Redesigning a minibinder against a HicB-like antitoxin

The starting design is a 65-residue minibinder that lays its second and third helices across the strands and neighbouring helices of its target, a HicB-like antitoxin domain-containing protein from Hyphomicrobiaceae.

Target sequence: MGTMKYVGLLDGSGDVWGVMIPDAPGVHGGGATPEEAIADATSALSEVAAMMAAEGSPIANPRPLPIVLADQSVIDHVAFCGATTVMIPLLSDA

Starting design: MSEFARRLEELAELVPDIKYSVIRILRKLERGEDPSHLVKVLIKYAYRHTDDPRVKAVAEWLASQ

Predicted complex (target, then binder):
Amino acid sequence: MGTMKYVGLLDGSGDVWGVMIPDAPGVHGGGATPEEAIADATSALSEVAAMMAAEGSPIANPRPLPIVLADQSVIDHVAFCGATTVMIPLLSDA
Amino acid sequence: MSEFARRLEELAELVPDIKYSVIRILRKLERGEDPSHLVKVLIKYAYRHTDDPRVKAVAEWLASQ
């Protein structure tokens, strides 16, 4: 029953919220609320994973949270915008 | 293709880490969905790279639309 989960970096204020997924380069979410941004990032991850698989380059497996947080690019992103962590499941339609 | 779409694609060439999100913005536009929050988010993240004046110019143009 395991679902792969990717670290998401949630930032924002007011009515502009964003999610960046370090282990899924090019995947972002955006929304008017934190929940909408997370939902958009979840949809984005599924859509991009399918595109990558169709291109013959399946999305890489997620890294554990402590490894992701130690990545310098992640440290820099958090410093830039004050992001907090969320977990984004990779969902697929059957 | 609109100038807005061209500039988004230009930004994706300069900041490759947004490539799939630019594709998704274009798909949202084709579907009649509102991409505006995702666009604002990508512009914000692009400002991290404005030490490149080409990134700065494209991001500022997009922000002004």
């Amino acid at each position: 029953m395991g679902t792969m989960k990717y670290v998401g970096l949630l930032d924002g204020s007011g009515d502009v919220w964003g999610v960046m997924i370090p282990d899924a380069p090019g995947v972002h979410g955006g929304g008017a609320t934190p929940e909408e941004a997370i939902a958009d990032a979840t949809s984005a991850l599924s859509e991009v994973a399918a595109m990558m698989a169709a291109e013959g380059s399946p999305i890489a497996n997620p890294r554990p949270l402590p490894i992701v947080l130690a990545d310098q690019s992640v440290i820099d992103h958090v410093a830039f915008c004050g992001a907090t962590t969320v977990m984004i499941p990779l969902l697929s339609d059957a | 293709m609109s100038e807005f779409a061209r500039r988004l694609e230009e930004l994706a060439e300069l900041v490759p880490d947004i490539k799939y999100s630019v594709i998704r913005i274009l798909r949202k536009l084709e579907r009649g969905e509102d991409p505006s929050h995702l666009v604002k988010v990508l512009i914000k993240y692009a400002y991290r790279h404005t030490d490149d004046p080409r990134v700065k110019a494209v991001a500022e143009w997009l922000a002004s639309q």

All structures here are predicted, and every effect on binding is computed from them rather than measured.

On binder helix 2, Tyr20 lies against target Val48, Met51 and Met52, while Arg24 pairs with target Asp40 and Glu47. Binder helix 3 crosses the strands and reaches target Phe80, and both helices touch target His28. Each variant mutates the template, the best binder so far, which is initially the starting design.

1. Q: Binder Arg24 forms salt bridges with target Asp40 and Glu47, and binder Arg48 rests on target Asp76, His77 and Phe80. What does R24H + R48Y do?

A: Predicted binding is reduced. His24 offers the acids only hydrogen bonds and misses arginine's bond to the target His28 backbone. Tyr48 bonds to the target Asp76 backbone. Lost charge pairing is a plausible cause, though this variant cannot separate the mutations.

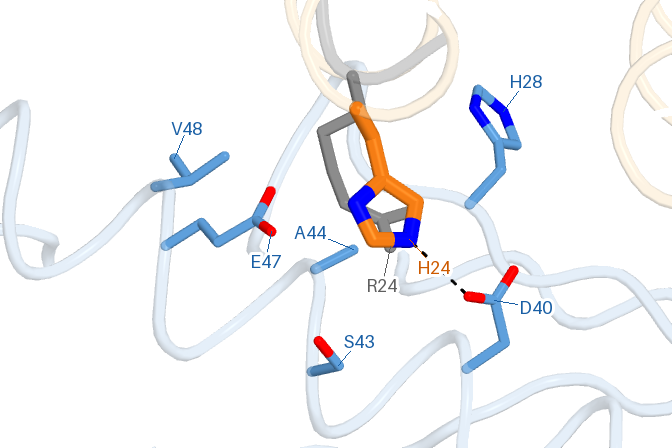
R24H is shown with the old side chain gray, the new one orange, and target residues including His28, Asp40 and Glu47 blue. Each close-up shows one of several predicted models, with close polar atoms joined by dashes; only those that persist from model to model count as bonds in the text.

2. Q: Binder His37, on helix 3, hydrogen-bonds to the target Asp15 backbone and touches target Gly31 and Ala32. How does R24H + H37R + R48Y fare?

A: It reduces predicted binding. Arg37 adds a salt bridge to Asp15, but His24 again forms none, and binder Tyr20 loses target Met52 and Glu55. The new charge pair apparently cannot offset the losses along helix 2.

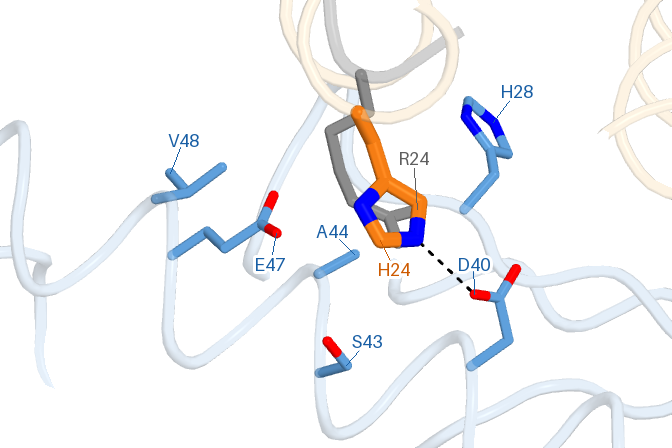
R24H appears with target His28, Asp40, Ser43 and Glu47.

3. Q: On binder helix 2, Ile18 leans on target His28, and Leu29 has no lasting target contact. What follows from I18V + L29R + H37R?

A: Predicted binding is improved, and this becomes the template. Arg37 keeps the histidine's contacts and adds the salt bridge to target Asp15. Val18 only grazes His28 and Arg29 finds no steady partner, so the salt bridge is the likeliest contributor, although it is not isolated.

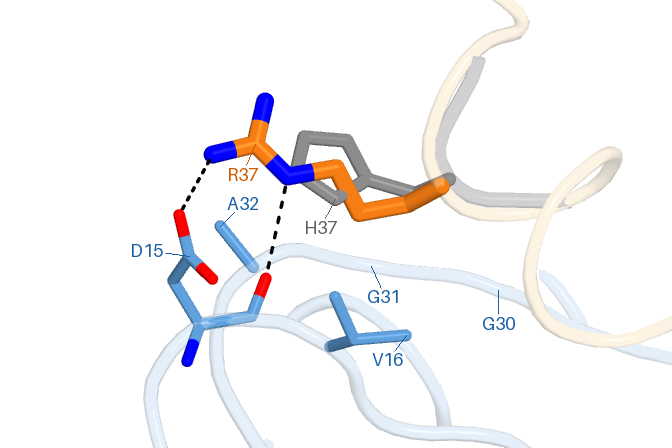
H37R is shown beside target Asp15, Val16, Gly31 and Ala32.

4. Q: Binder Val18 grazes target His28, and binder Leu38, on helix 3, covers the target strand at His28, Gly29 and Gly30. What about V18A + L38F?

A: Predicted binding is essentially unchanged, so the template stays. Phe38 covers the same stretch, while Ala18 makes no steady contact. Glycines have no side chain, which may leave room for a flat ring, though opposing effects could also cancel.

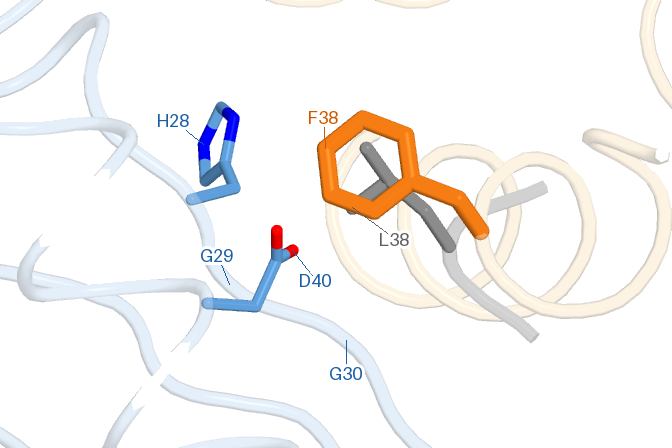
L38F is drawn with target His28, Gly29, Gly30 and Asp40.

5. Q: Binder Arg24 links target Asp40, Glu47 and the His28 backbone. What does R24H do alone?

A: Predicted binding is reduced. His24 hydrogen-bonds to the acids and touches target Ser43 and Ala44, but the salt bridges and backbone bond disappear. Shorter and mostly neutral, histidine probably suits this acidic site less well, which could also explain variants 1 and 2.

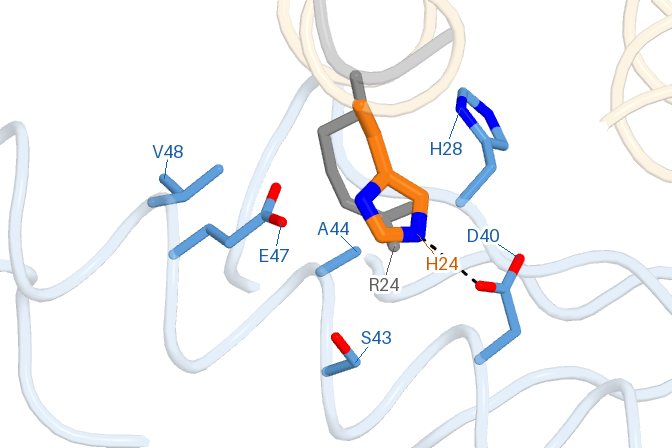
R24H is seen among target Asp40, Ser43, Ala44 and Glu47.

6. Q: Binder Arg31, on helix 2, just brushes target Glu47, while binder Leu38 lies over target His28 to Gly30. Where does R31Y + L38I lead?

A: The pair reduces predicted binding. Tyr31 has no stable contact, Ile38 touches the same residues as leucine, and binder Arg24 loses its bond to the target His28 backbone. Isoleucine's branching near the backbone may disturb the fit, or the lost charge near Glu47 may matter.

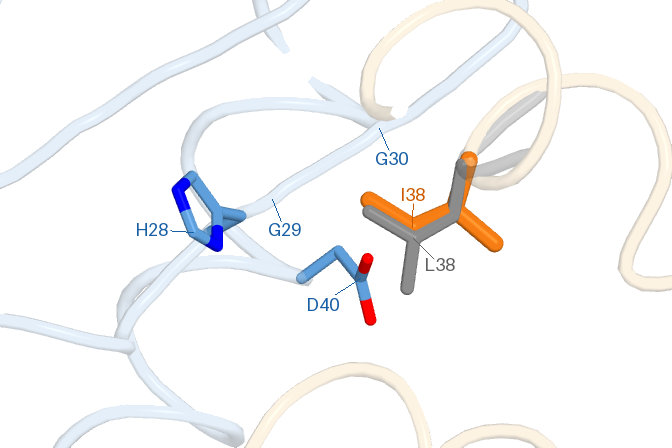
L38I appears beside target His28, Gly29 and Gly30.

7. Q: Binder Asp17, on helix 2, shares a backbone hydrogen bond with target Gly26, and binder Arg48 touches target Asp76 and Phe80. What comes of D17V + R48Y?

A: Predicted binding is improved, and both mutations join the template. Val17 settles against target Pro25, Tyr48 rests on Phe80, and binder Tyr45 gains a bond to the target Val19 backbone, although the Gly26 bonds are lost. Better nonpolar packing at the interface's edges may be responsible, but neither mutation can be credited alone.

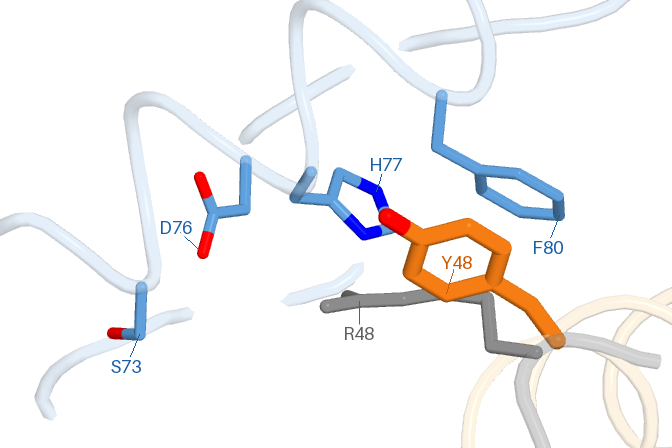
R48Y is shown with target Ser73, Asp76, His77 and Phe80.

8. Q: Binder Val17 now touches target Pro25, and binder Arg24 still pairs with target Asp40 and Glu47. How does V17E + R24H compare?

A: Predicted binding is greatly reduced. Glu17 trades Pro25 for a backbone bond to target Gly26, and His24 forfeits the salt bridges. Losing the nonpolar contact probably compounds the cost already seen for histidine.

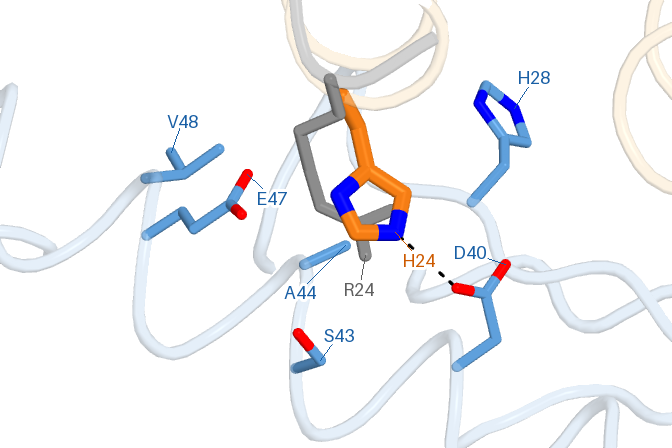
R24H is pictured near target His28, Asp40 and Glu47.

9. Q: Binder Arg24 engages those same acids, and binder Leu38 covers target His28 to Gly30. What happens with R24K + L38Y?

A: Predicted binding is sharply reduced. The modelled complex has no reliable arrangement, so contacts cannot explain the result. Lysine keeps the charge but lacks arginine's broad hydrogen-bonding head, and tyrosine adds a hydroxyl to the ring tolerated in variant 4. Either could be at fault.

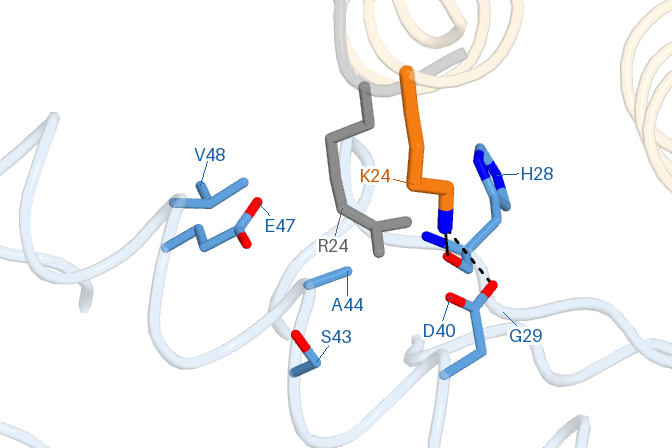
R24K is drawn with target His28, Gly29, Asp40 and Glu47.

10. Q: Binder Ser21, on helix 2, hydrogen-bonds to target His28, and binder Arg37 holds target Asp15 while touching Val16. What does S21D + R37N bring?

A: It greatly reduces predicted binding. Asp21 still bonds to His28, but Asn37 retains only target Gly31 and Ala32. The lost salt bridge and an extra negative charge facing an acidic surface are both plausible causes.

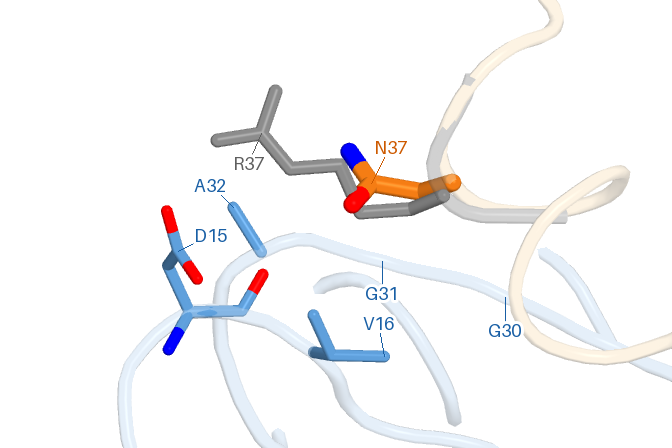
R37N appears with target Asp15, Val16, Gly31 and Ala32.

11. Q: Binder Tyr20 sits on target Val48, Met51 and Met52 and hydrogen-bonds to Glu55. Binder Leu42, on helix 3, touches target His28. How does Y20F + L42Y fare?

A: Predicted binding is much reduced. Phe20 keeps the nonpolar contacts but loses Glu55, and Tyr42 hardly meets His28. The missing hydroxyl may matter, as may a ring too bulky for leucine's place.

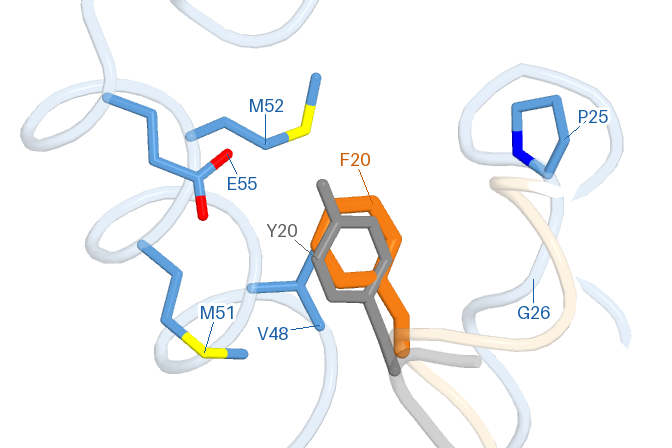
Y20F is shown beside target Val48, Met51, Met52 and Glu55.

12. Q: Binder Tyr47, on helix 3, has no consistent contact with the target. What is the effect of Y47R?

A: Predicted binding is improved, and the mutation is carried forward. Arg47 has no steady partner either, though neighbouring binder Tyr48 gains a bond to the target Asp76 backbone. Direct contacts do not explain the gain, but added positive charge may suit this acidic target.

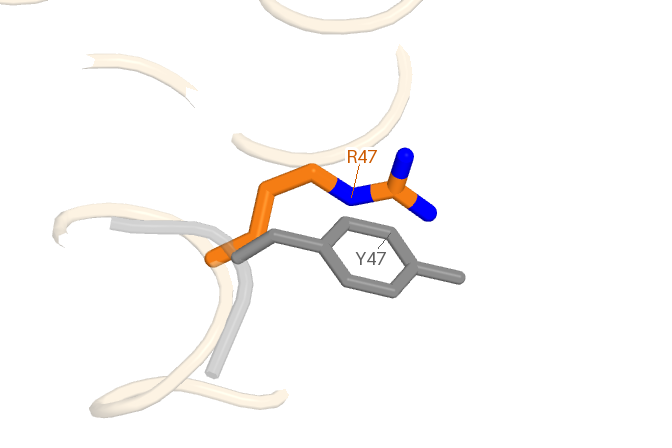
Y47R is shown with no target residue near enough to draw.

13. Q: Binder Lys44, on helix 3, pairs with target Asp11 and touches Phe80, while binder Leu38 spans target His28 to Gly30. What about L38I + K44E?

A: Predicted binding is strongly reduced. Glu44 loses lysine's contacts, and Ile38 no longer reaches Gly30. Repulsion from Asp11 is a likely factor, possibly alongside a poorer fit for isoleucine.

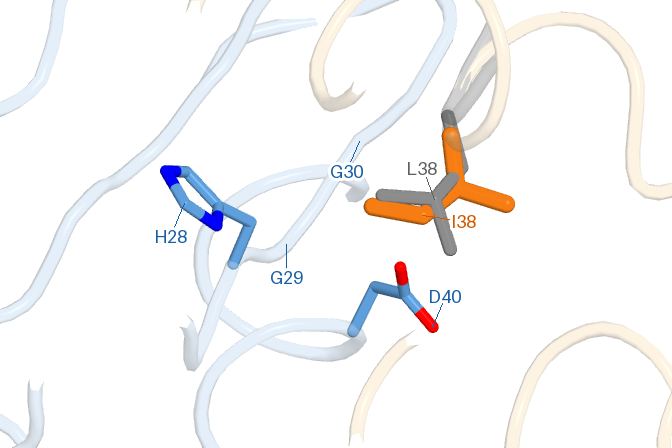
L38I is pictured with target His28, Gly29, Gly30 and Asp40.

14. Q: Binder Arg37 and Lys44 pair with target Asp15 and Asp11 respectively, and binder Leu38 covers target His28 to Gly30. What follows from R37A + L38H + K44R?

A: Together they greatly reduce predicted binding. Ala37 touches only target Gly31, and His38 only Gly30. Arg44 loses target Phe80 but preserves the salt bridge, so the other mutations probably bear more of the cost.

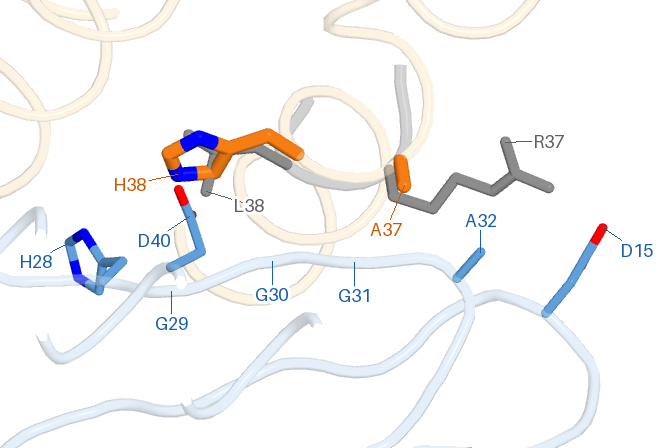
R37A + L38H appears with target Asp15 and His28 through Ala32.

15. Q: Binder Tyr20 covers the target patch around Met51, and binder Leu42 rests on target His28. Where does Y20S + L42E lead?

A: Predicted binding is sharply reduced. Ser20 merely skims target Gly26 and Val48, while Glu42 hydrogen-bonds to His28. That bond seems poor compensation for uncovering the nonpolar patch and placing a charge where leucine sits.

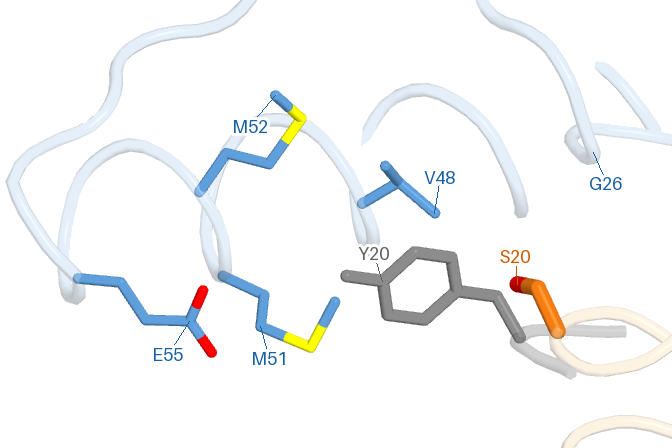
Y20S is drawn with target Gly26, Val48, Met51, Met52 and Glu55.

16. Q: Along binder helix 3, Arg37, Val41 and Leu42 contact target Asp15, Gly18 and His28 respectively. What does R37S + V41T + L42N do?

A: Predicted binding is greatly reduced. Thr41 bonds to the target Trp17 backbone, but Ser37 loses Asp15 and Asn42 scarcely reaches His28. These small polar side chains probably cannot replace the charge pair and nonpolar packing.

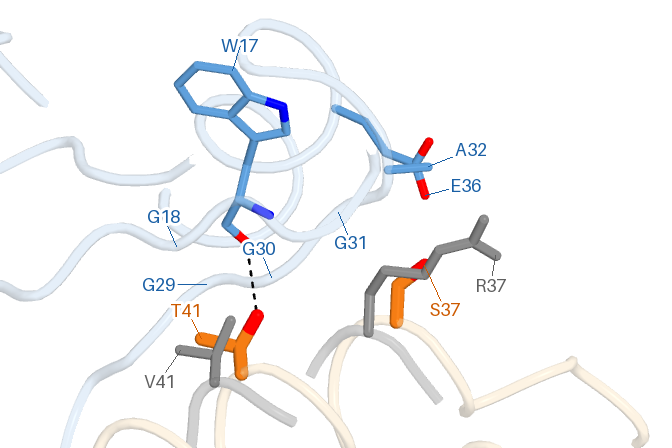
R37S + V41T is shown near target Trp17, Gly18 and Gly31.

17. Q: Binder Arg24 lies on target Ala44 while bonding to target Asp40, Glu47 and the His28 backbone. How does R24S compare?

A: This single mutation strongly reduces predicted binding. Ser24 has only faint contact with Ala44 and Glu47, and binder Tyr20 loses target Met52 and its bond to Glu55. Serine appears to lack both the reach and the charge for this site.

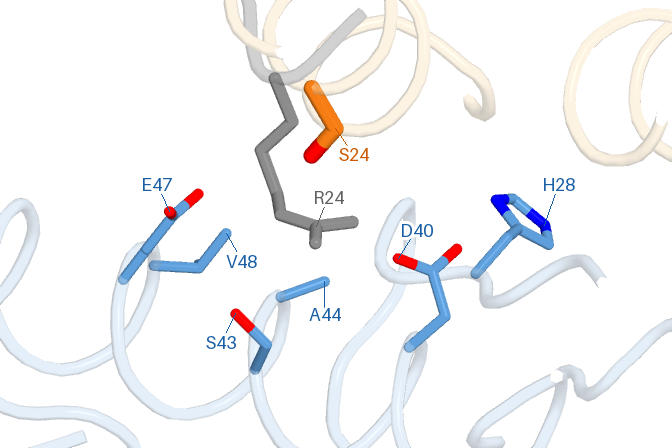
R24S is seen among target His28, Asp40, Ala44 and Glu47.

18. Q: Binder Ser21 bonds to target His28, and binder Leu38 lies along the same strand. What comes of S21N + L38T?

A: Predicted binding is much reduced. Asn21 adds bonds to the target backbone at Gly26 and His28, but Thr38 only brushes target Gly30 and Asp40. Lost packing may outweigh the new bonds, or asparagine may displace binder Arg24, which loses its own His28 bond.

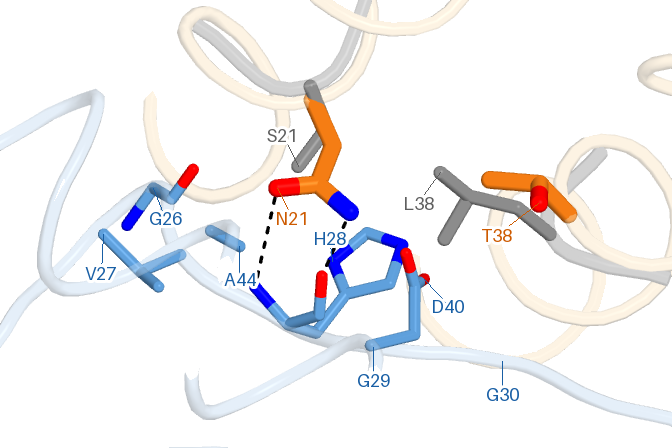
S21N + L38T appears with target Gly26, His28, Gly30 and Asp40.

The best design is variant 12, carrying D17V + I18V + L29R + H37R + Y47R + R48Y. Its predicted binding is greatly improved over the start, and its interface is modelled with confidence.

Final design: MSEFARRLEELAELVPVVKYSVIRILRKRERGEDPSRLVKVLIKYARYHTDDPRVKAVAEWLASQ

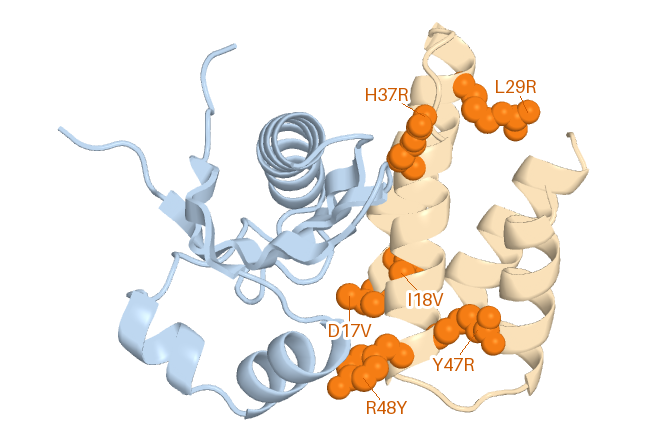
The final complex shows the target in pale blue, the binder in pale orange and the mutated side chains as orange spheres.

On binder helix 2, the predictions favor arginine at position 24, facing target Asp40 and Glu47. This is the firmest lesson, since histidine and serine each reduce predicted binding alone. Combined mutations also point to tyrosine at 20 for the target's methionine patch and Glu55, a small serine at 21 beside target His28, and valine at 17 against target Pro25.

On binder helix 3, they favor arginine at 37 and lysine at 44, opposite target Asp15 and Asp11, with nonpolar side chains at 38, 41 and 42 over the strands. Tyrosine at 48 meets target Phe80, and arginine at 47 helps without steady contact. Binder Tyr45 makes broad contacts but is never varied.

The predictions argue against acids at binder positions 21, 42 and 44, shorter side chains at 24 and 37, and isoleucine or polar residues at 38, though most of this evidence comes from mutations made together.